# Changing an antibody Fv against a Peribacillus ORF6C domain-containing protein

The starting design is an antibody Fv of 226 residues, with no reliably predicted way of sitting on its target, an ORF6C domain-containing protein from Peribacillus.

Target sequence, possibly a single domain of the protein: MIQPTLLGTGEKRRIQIGVARRVFEIAEDKLEAAKLFEKLYRDIKIQFGVSTYKDLNSKDVQSVLLLIENWSP

Starting design: VH: QVQLVQSGAEVKKPGSSVKVSCKASGGTFTNYYIHWVRQAPGQGLEWIGRISMNNGKTNYNQKFKGRATITADKSTSTAYMELSSLRSEDTAVYYCAREERDYGFGLDYWGQGTLVTVSS VL: QIQLTQSPSSLSASVGDRVTITCSASSSVFFLYWYQQKPGKAPKAWIYYTDELYSGVPSRFSGSGSGTDYTLTISSLQPEDFATYYCQQQYLGRTTFGGGTKVEIK

Here is the predicted structure of the unmutated complex.
Amino acid sequence: MIQPTLLGTGEKRRIQIGVARRVFEIAEDKLEAAKLFEKLYRDIKIQFGVSTYKDLNSKDVQSVLLLIENWSP
Amino acid sequence: QVQLVQSGAEVKKPGSSVKVSCKASGGTFTNYYIHWVRQAPGQGLEWIGRISMNNGKTNYNQKFKGRATITADKSTSTAYMELSSLRSEDTAVYYCAREERDYGFGLDYWGQGTLVTVSS
Amino acid sequence: QIQLTQSPSSLSASVGDRVTITCSASSSVFFLYWYQQKPGKAPKAWIYYTDELYSGVPSRFSGSGSGTDYTLTISSLQPEDFATYYCQQQYLGRTTFGGGTKVEIK
């Protein structure tokens, strides 16, 4: 039986960095970047069934990072 | 162990072009960028641009748009930077540096530098 | 294009001194990096993500900051710390470096 574990500060930072780097890899300007941030965070929330990425289970962090790595809009 | 080995020093006349190579070896050659950074004598670091070794996408410092061209040959794990219309202020050491794509740990491996001297 | 202004451009200090260097950005950056460079050598990665030390970097080094204002601090300067330090940022696939801060022996 696995108990849910909240994200630590370091895990939240890894997700934030991953999202920003992926968005900046795709976006050509500030307006596009803002839209992609919203879209990527939304896709993460949908895939993992949470209302904010901060509610992700620590056991899912690697799966979230893989989603980000392979993400396209 | 990742190593970046650059081509040798060059002496050029104003108005000509230079092409510097950067060969990556060792370690896993996967999702990363090669950056080009130069340093004029007694001056700071100046970013020229980067190329994705995965898909060839480039980004340039606007200062060098139209003069710098960054390319890659994936089969030889080699990146190139060509600078045209050289002037004396382009005299500098030109570095290549690696950045891992997904985690962004900064420019973690640097080549030895290539001195390009532009003089008449 | 984001500009990074380092301050001071140079400083003289004695072994054992506490040293603080600043890096100010023209607009907010997401994360900031620091590099150490000694004469005749390529820069070395020193601090990433504002405050994370690269492997092998002594614990007397620390980084902090957010938004536009960032610092690198050496709590007790050692002889091997005399070098030039550069900050760096990335935004939309583009990178800029600060002008550097040269730390010299007093």
């Amino acid at each position: 039986m696995i108990q849910p574990t909240l994200l630590g500060t370091g895990e939240k930072r890894r997700i934030q960095i991953g999202v920003a780097r992926r968005v900046f890899e795709i976006a050509e300007d500030k307006l596009e970047a803002a839209k992609l941030f919203e879209k990527l965070y939304r896709d993460i929330k949908i895939q993992f069934g949470v209302s904010t990425y901060k509610d992700l289970n620590s056991k899912d962090v690697q799966s979230v990072l893989l989603l980000i790595e392979n993400w396209s809009p | 162990q990742v190593q970046l080995v650059q081509s040798g020093a060059e002496v050029k006349k104003p108005g000509s072009s230079v092409k510097v190579s950067c060969k990556a070896s060792g370690g896993t050659f996967t999702n990363y960028y090669i950056h080009w950074v130069r340093q004029a004598p007694g001056q700071g670091l100046e970013w020229i641009g980067r190329i994705s070794m995965n898909n060839g996408k480039t980004n340039y410092n606007q200062k060098f748009k139209g003069r710098a061209t960054i390319t890659a040959d994936k089969s030889t794990s080699t990146a190139y930077m060509e600078l045209s219309s050289l002037r004396s202020e382009d005299t500098a050491v030109y570095y290549c540096a690696r950045e891992e794509r997904d985690y962004g740990f900064g420019l973690d491996y640097w080549g030895q530098g290539t001195l390009v001297t532009v003089s008449s | 294009q984001i500009q990074l202004t380092q301050s001071p451009s140079s400083l003289s200090a004695s072994v054992g001194d506490r040293v603080t260097i600043t890096c100010s950005a023209s607009s907010s950056v997401f994360f900031l990096y620091w590099y150490q460079q000694k004469p005749g050598k390529a820069p070395k990665a020193w601090i990433y993500y504002t405050d994370e030390l690269y492997s092998g970097v002594p614990s007397r080094f620390s980084g902090s900051g957010s938004g536009t204002d960032y610092t690198l601090t050496i709590s007790s300067l050692q002889p091997e710390d005399f070098a030039t330090y550069y900050c760096q940022q990335q935004y939309l696939g583009r990178t800029t470096f600060g002008g550097g801060t040269k730390v010299e022996i007093k």

All structures and outcomes here are computed rather than measured, with each change judged from a predicted interface. Numbering runs sequentially along each chain and follows no antibody scheme. Each variant is compared with the reference, the best design so far.

## Light-chain Q90E

The light-chain Q90E variant is predicted to gain affinity. The Fv now settles into a defined position, with the new CDR-L3 glutamate forming a salt bridge to target R21. Engaging this arginine probably helps anchor the binder. This variant becomes the reference.

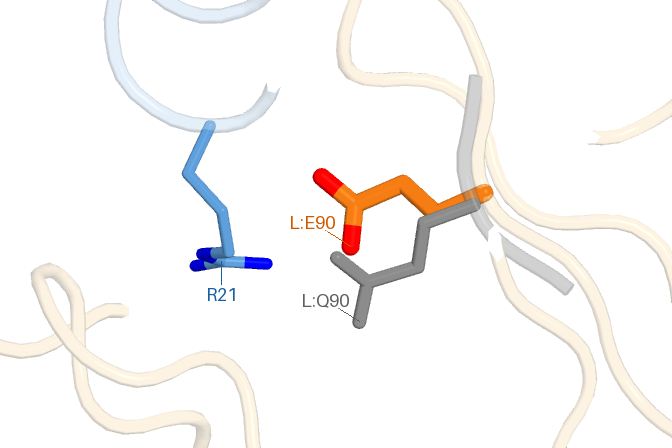
Light-chain Q90E beside target R21, with the old side chain gray, the new one orange and target residues blue. Here and below, any dashes link polar atoms that lie close in one sampled model; a bond that most other predictions lack is treated as absent in the text.

## Heavy-chain K57Y and D102E

The binder with heavy-chain K57Y and D102E is a weaker predicted hit than the reference. In CDR-H2, K57 makes a salt bridge with target E28 and a hydrogen bond to the backbone of target E25; tyrosine only rests against E25. In CDR-H3, D102 lies near the like-charged target E69, whereas glutamate pairs with target R14. Losing the lysine's interactions may outweigh that gain, but other contacts shift too, and neither change is isolated.

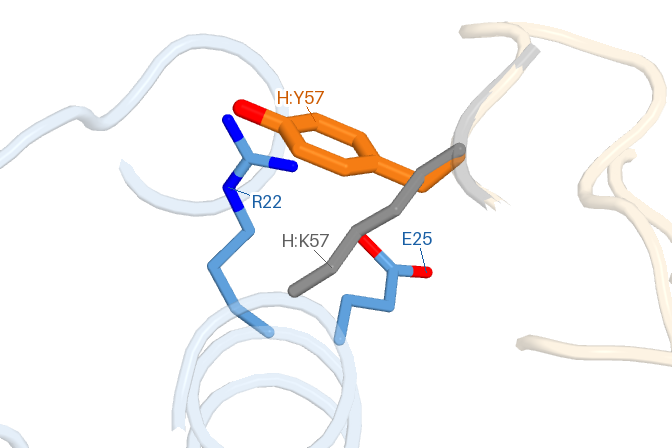
Heavy-chain K57Y near target R22 and E25, with the old binder overlaid on the new pose.

## Heavy-chain Y103Q

Modelled with heavy-chain Y103Q, the binder underperforms the reference. The tyrosine lies against target R14, while glutamine only grazes target R14 and I17. Elsewhere, heavy-chain N54 gains a hydrogen bond to target E69, but heavy-chain K57 loses its salt bridge and heavy-chain E100 its backbone hydrogen bond to target R21. The cost may come from this wider rearrangement, and the change is dropped.

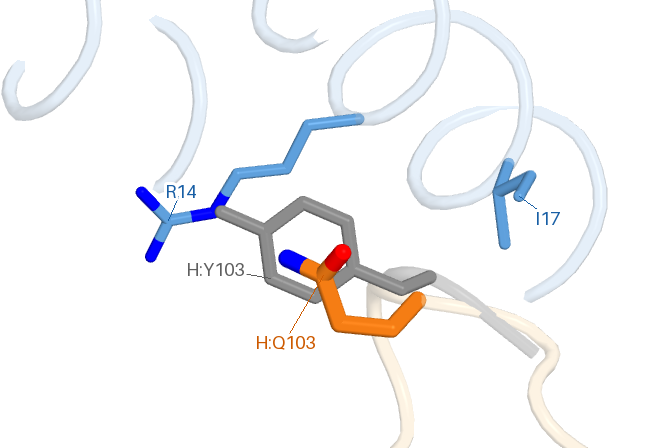
Heavy-chain Y103Q near target R14 and I17, with the old binder overlaid on the new pose.

## Heavy-chain E100Y and D102I

With heavy-chain E100Y and D102I, the modelled complex seems more tightly bound. Position 100 keeps its hydrogen bond to target R21, which uses the backbone and needs no particular side chain. At 102, isoleucine removes a negative charge beside target E69 and nestles against target G18, R22 and E69.

Charged residues have hydrocarbon stems that a nonpolar side chain can cover, so better packing with less repulsion is a plausible explanation. The changes are not separated, however, and both enter the reference.

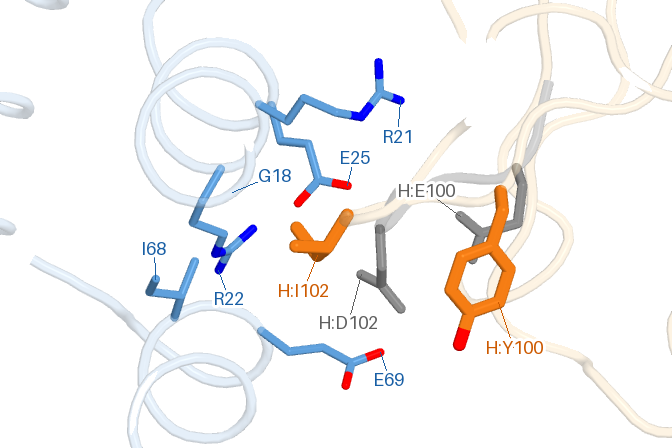
Heavy-chain D102I and E100Y with target G18, R21, R22, E25, I68 and E69.

## Heavy-chain E99Q and I102E

Predicted affinity after heavy-chain E99Q and I102E is greatly diminished versus the reference. Heavy-chain E99 forms a salt bridge with target R21, which neutral glutamine hardly contacts. Glutamate at 102 gives up the isoleucine's packing and returns a negative charge to the vicinity of target E69. Heavy-chain R101 also loses its hydrogen bond to that residue's backbone. Either change could be costly, and neither is kept.

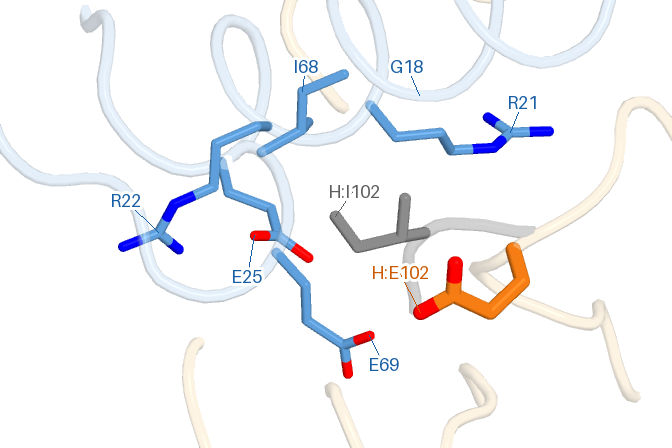
Heavy-chain I102E with target G18, R21, R22 and E69.

## Light-chain R94S

The bottom line on light-chain R94S is that predicted binding is essentially unaffected. Neither arginine nor serine makes a lasting contact with the target, which probably explains the indifference. Belonging to a CDR does not by itself put a residue in the interface. The reference keeps R94.

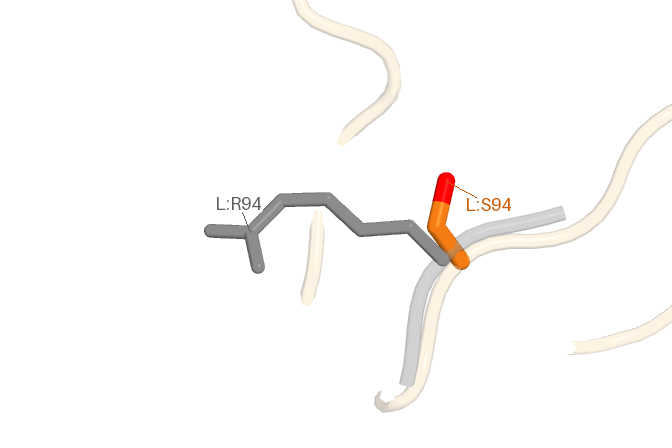
Light-chain R94S, with no target residue near enough to be drawn.

## Heavy-chain I102Q and light-chain D51W

The variant with heavy-chain I102Q and light-chain D51W loses a great deal of predicted affinity. Glutamine still touches target E69 and hydrogen-bonds to the backbone of target L65, but the packing against target G18 and R22 disappears. Heavy-chain R101 again loses its bond to target E69. In CDR-L2, tryptophan leans on target R13 where aspartate forms a salt bridge. The new contacts appear to be poor substitutes, though the loss cannot be divided between the changes.

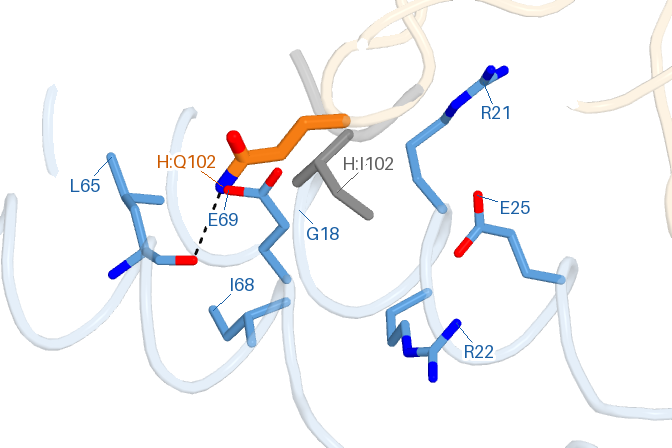
Heavy-chain I102Q with target G18, R22, L65 and E69.

## Light-chain L92F

The binder with light-chain L92F is predicted to be a comparable hit to the reference. Leucine contacts target F24 and D29, and the larger ring also reaches target A27, E28, K30 and A33. The wider footprint brings no clear benefit, perhaps because much of this surface is polar. Leucine stays.

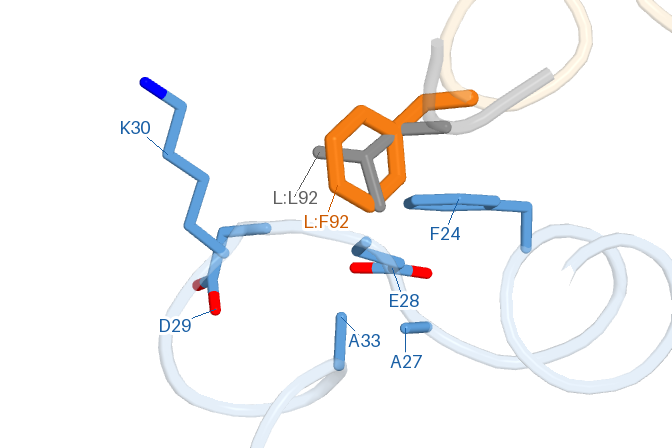
Light-chain L92F with target F24, A27, E28, D29, K30 and A33.

## Heavy-chain Y103A and light-chain G93K

Modelled with heavy-chain Y103A and light-chain G93K, the binder outperforms the reference. The tyrosine, which by now rests on target L65, gives way to an alanine with no persistent contact. The glycine only brushes target F24, whereas lysine lies along target I26 and forms a salt bridge with target E28.

Target R21 also gains hydrogen bonds from light-chain Y33 and the backbone of heavy-chain I102, and is no longer close to the like-charged heavy-chain R50. The new charge pair and this resettling may both help. Both changes are carried forward.

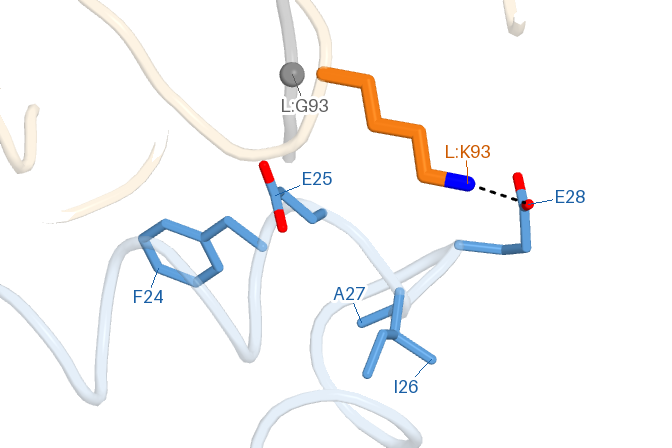
Light-chain G93K with target F24, E25, I26, A27 and E28.

## Light-chain Y49Q and E90Y

With light-chain Y49Q and E90Y, the modelled complex seems about as tightly bound. Position 49 keeps its backbone hydrogen bond to target R13 and its contact with target I17. Position 90 trades its salt bridge for packing against target R21 and F24, while the hydrogen bonds just gained at R21 disappear. An aromatic ring may be another workable partner for this arginine. The reference is unchanged.

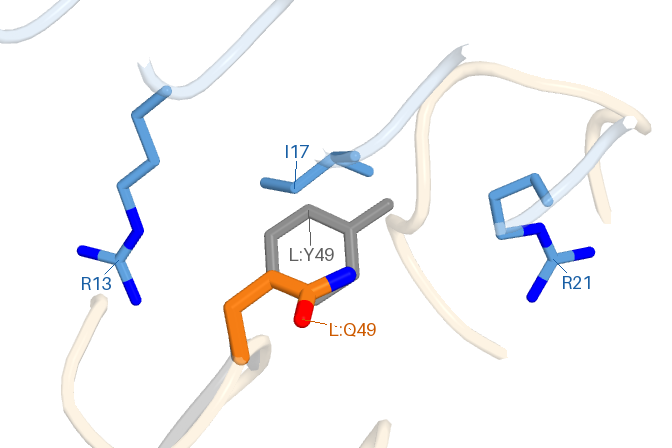
Light-chain Y49Q with target R13, I17 and R21.

## Heavy-chain Y33W and light-chain Y33F

Predicted affinity after heavy-chain Y33W and light-chain Y33F is roughly retained. On the heavy chain, tryptophan both touches and hydrogen-bonds to target E25, as tyrosine does. On the light chain, phenylalanine lacks the hydroxyl and loses the hydrogen bond to target R21, suggesting that this bond is dispensable here. Neither change is adopted.

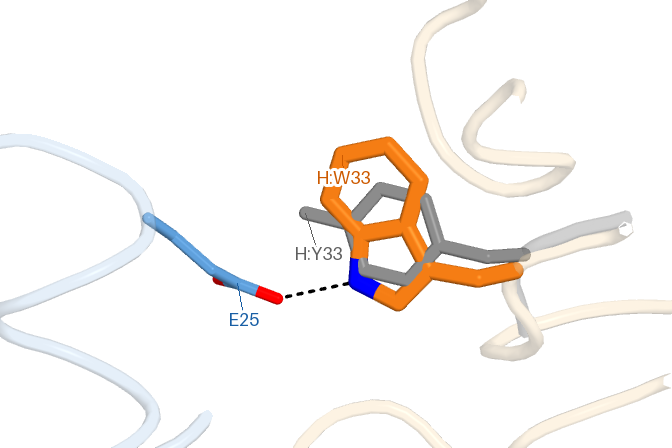
Heavy-chain Y33W beside target E25.

## Heavy-chain I102D

For heavy-chain I102D, the prediction is poorer binding. Isoleucine fits against target G18, R21, R22 and E69, with a backbone hydrogen bond to R21. Aspartate loses these contacts and places its charge near target E69. Made alone, this change shows that the predictions prefer isoleucine to aspartate here, probably for reasons of both packing and charge.

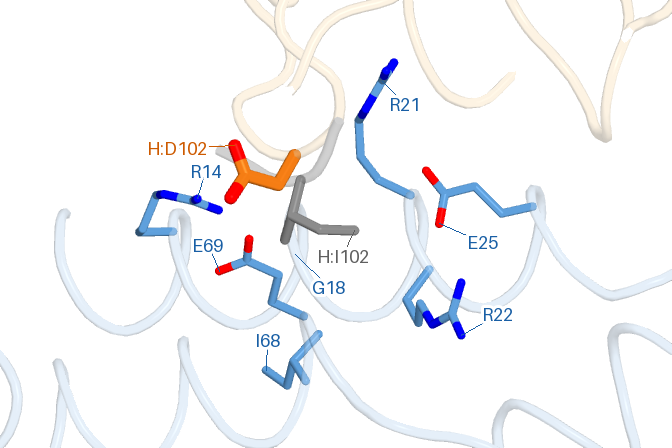
Heavy-chain I102D with target R14, G18, R21, R22 and E69.

## Heavy-chain I102D and light-chain K93G

The variant with heavy-chain I102D and light-chain K93G loses predicted affinity sharply. Aspartate again faces target E69, and glycine now gives up the contact with target I26 and the salt bridge to target E28. The drop is larger than with I102D alone, which supports a contribution from the lysine itself, at least in this background. The reference keeps both of its residues.

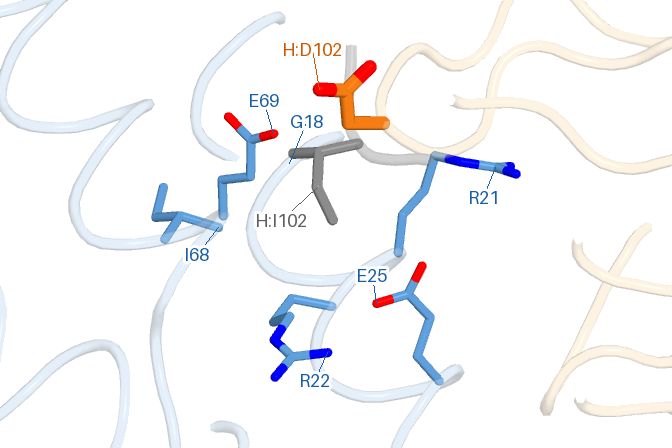
Heavy-chain I102D with target G18, R21, R22, E25, I68 and E69.

## Heavy-chain N31D and light-chain Y91R

The binder with heavy-chain N31D and light-chain Y91R is expected to be a weaker hit than the reference. In CDR-H1, asparagine hydrogen-bonds to target E69; aspartate has a similar shape but brings a like charge instead. In CDR-L3, tyrosine covers target F24 and K30, while arginine keeps only F24. Repulsion at E69 would echo the acids at heavy-chain 102, although either change may be responsible. Both are dropped.

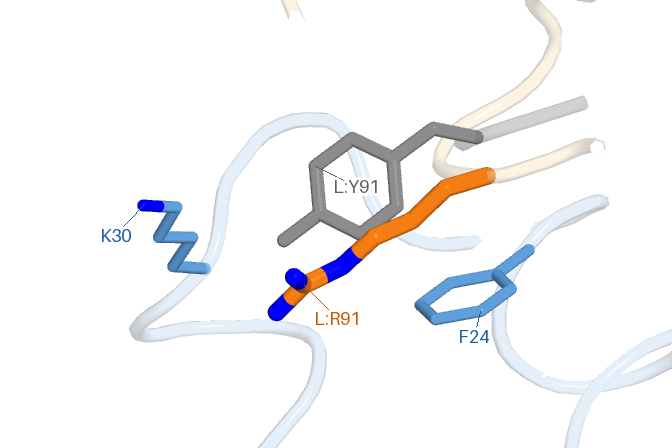
Light-chain Y91R with target F24 and K30.

## Light-chain E90D and K93R

Modelled with light-chain E90D and K93R, the binder underperforms the reference. Both changes preserve charge, but aspartate is one carbon shorter than glutamate and scarcely reaches target R21. Arginine keeps the salt bridge to target E28, exchanging contact with target I26 for contact with E25 and a hydrogen bond to the A27 backbone. Lost reach at 90 seems the likelier cause, though it is not tested alone.

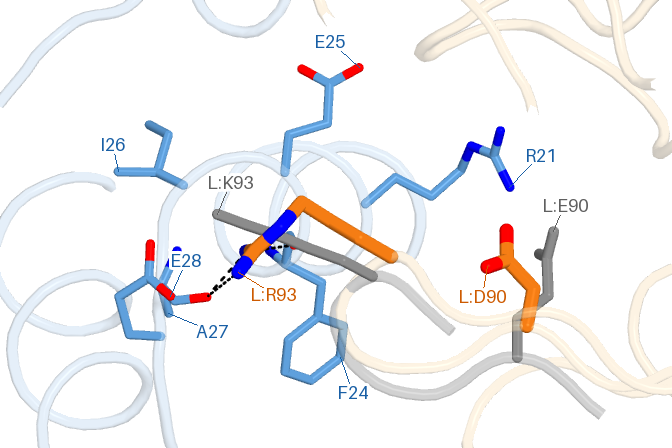
Light-chain K93R and E90D with target R21, F24, E25, I26, A27 and E28.

## The final design

The best design carries heavy-chain E100Y, D102I and Y103A with light-chain Q90E and G93K. It is predicted to bind far better than the start, with moderate confidence in the modelled interface.

Final sequence: VH: QVQLVQSGAEVKKPGSSVKVSCKASGGTFTNYYIHWVRQAPGQGLEWIGRISMNNGKTNYNQKFKGRATITADKSTSTAYMELSSLRSEDTAVYYCAREYRIAGFGLDYWGQGTLVTVSS VL: QIQLTQSPSSLSASVGDRVTITCSASSSVFFLYWYQQKPGKAPKAWIYYTDELYSGVPSRFSGSGSGTDYTLTISSLQPEDFATYYCQQEYLKRTTFGGGTKVEIK

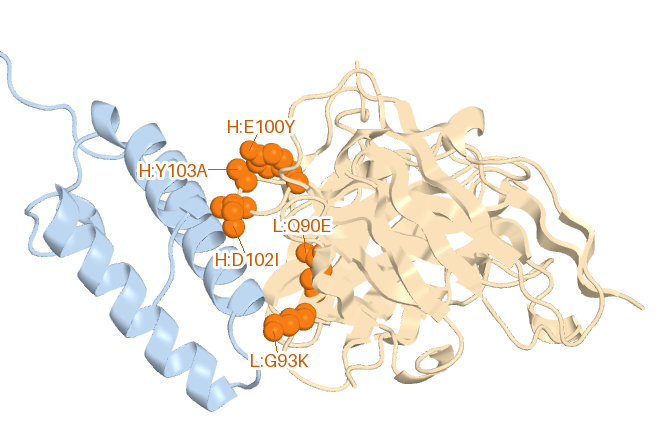
The whole final complex, with the target pale blue, the binder pale orange and side chains that differ from the start as orange spheres.

## What this target wants from a binder

The predictions favor surrounding target R21, on the helical face running from R13 to I26. Heavy-chain E99 and light-chain E90 supply salt bridges, and the backbone of heavy-chain residues 100 to 102 adds hydrogen bonds. Light-chain 90 appears to need a side chain that engages the arginine: glutamate is favored, tyrosine is tolerated in a paired change, and aspartate seems too short.

Packing comes from heavy-chain 102, where nonpolar isoleucine fares best of the residues tried, and from light-chain F30, F31, Y91 and L92 around target F24. Farther out, the favored design matches charges, with light-chain D51 and E52 at target R13, heavy-chain R101 at target E25, and light-chain K93 at target E28. Neutral heavy-chain N31 offers target E69 a hydrogen bond.

The predictions disfavor acids near target E69, most clearly at heavy-chain 102 and possibly at heavy-chain 31, as well as stripping the side chain from light-chain 93. They show no clear reward for extra bulk at light-chain 92 or for serine at light-chain 94.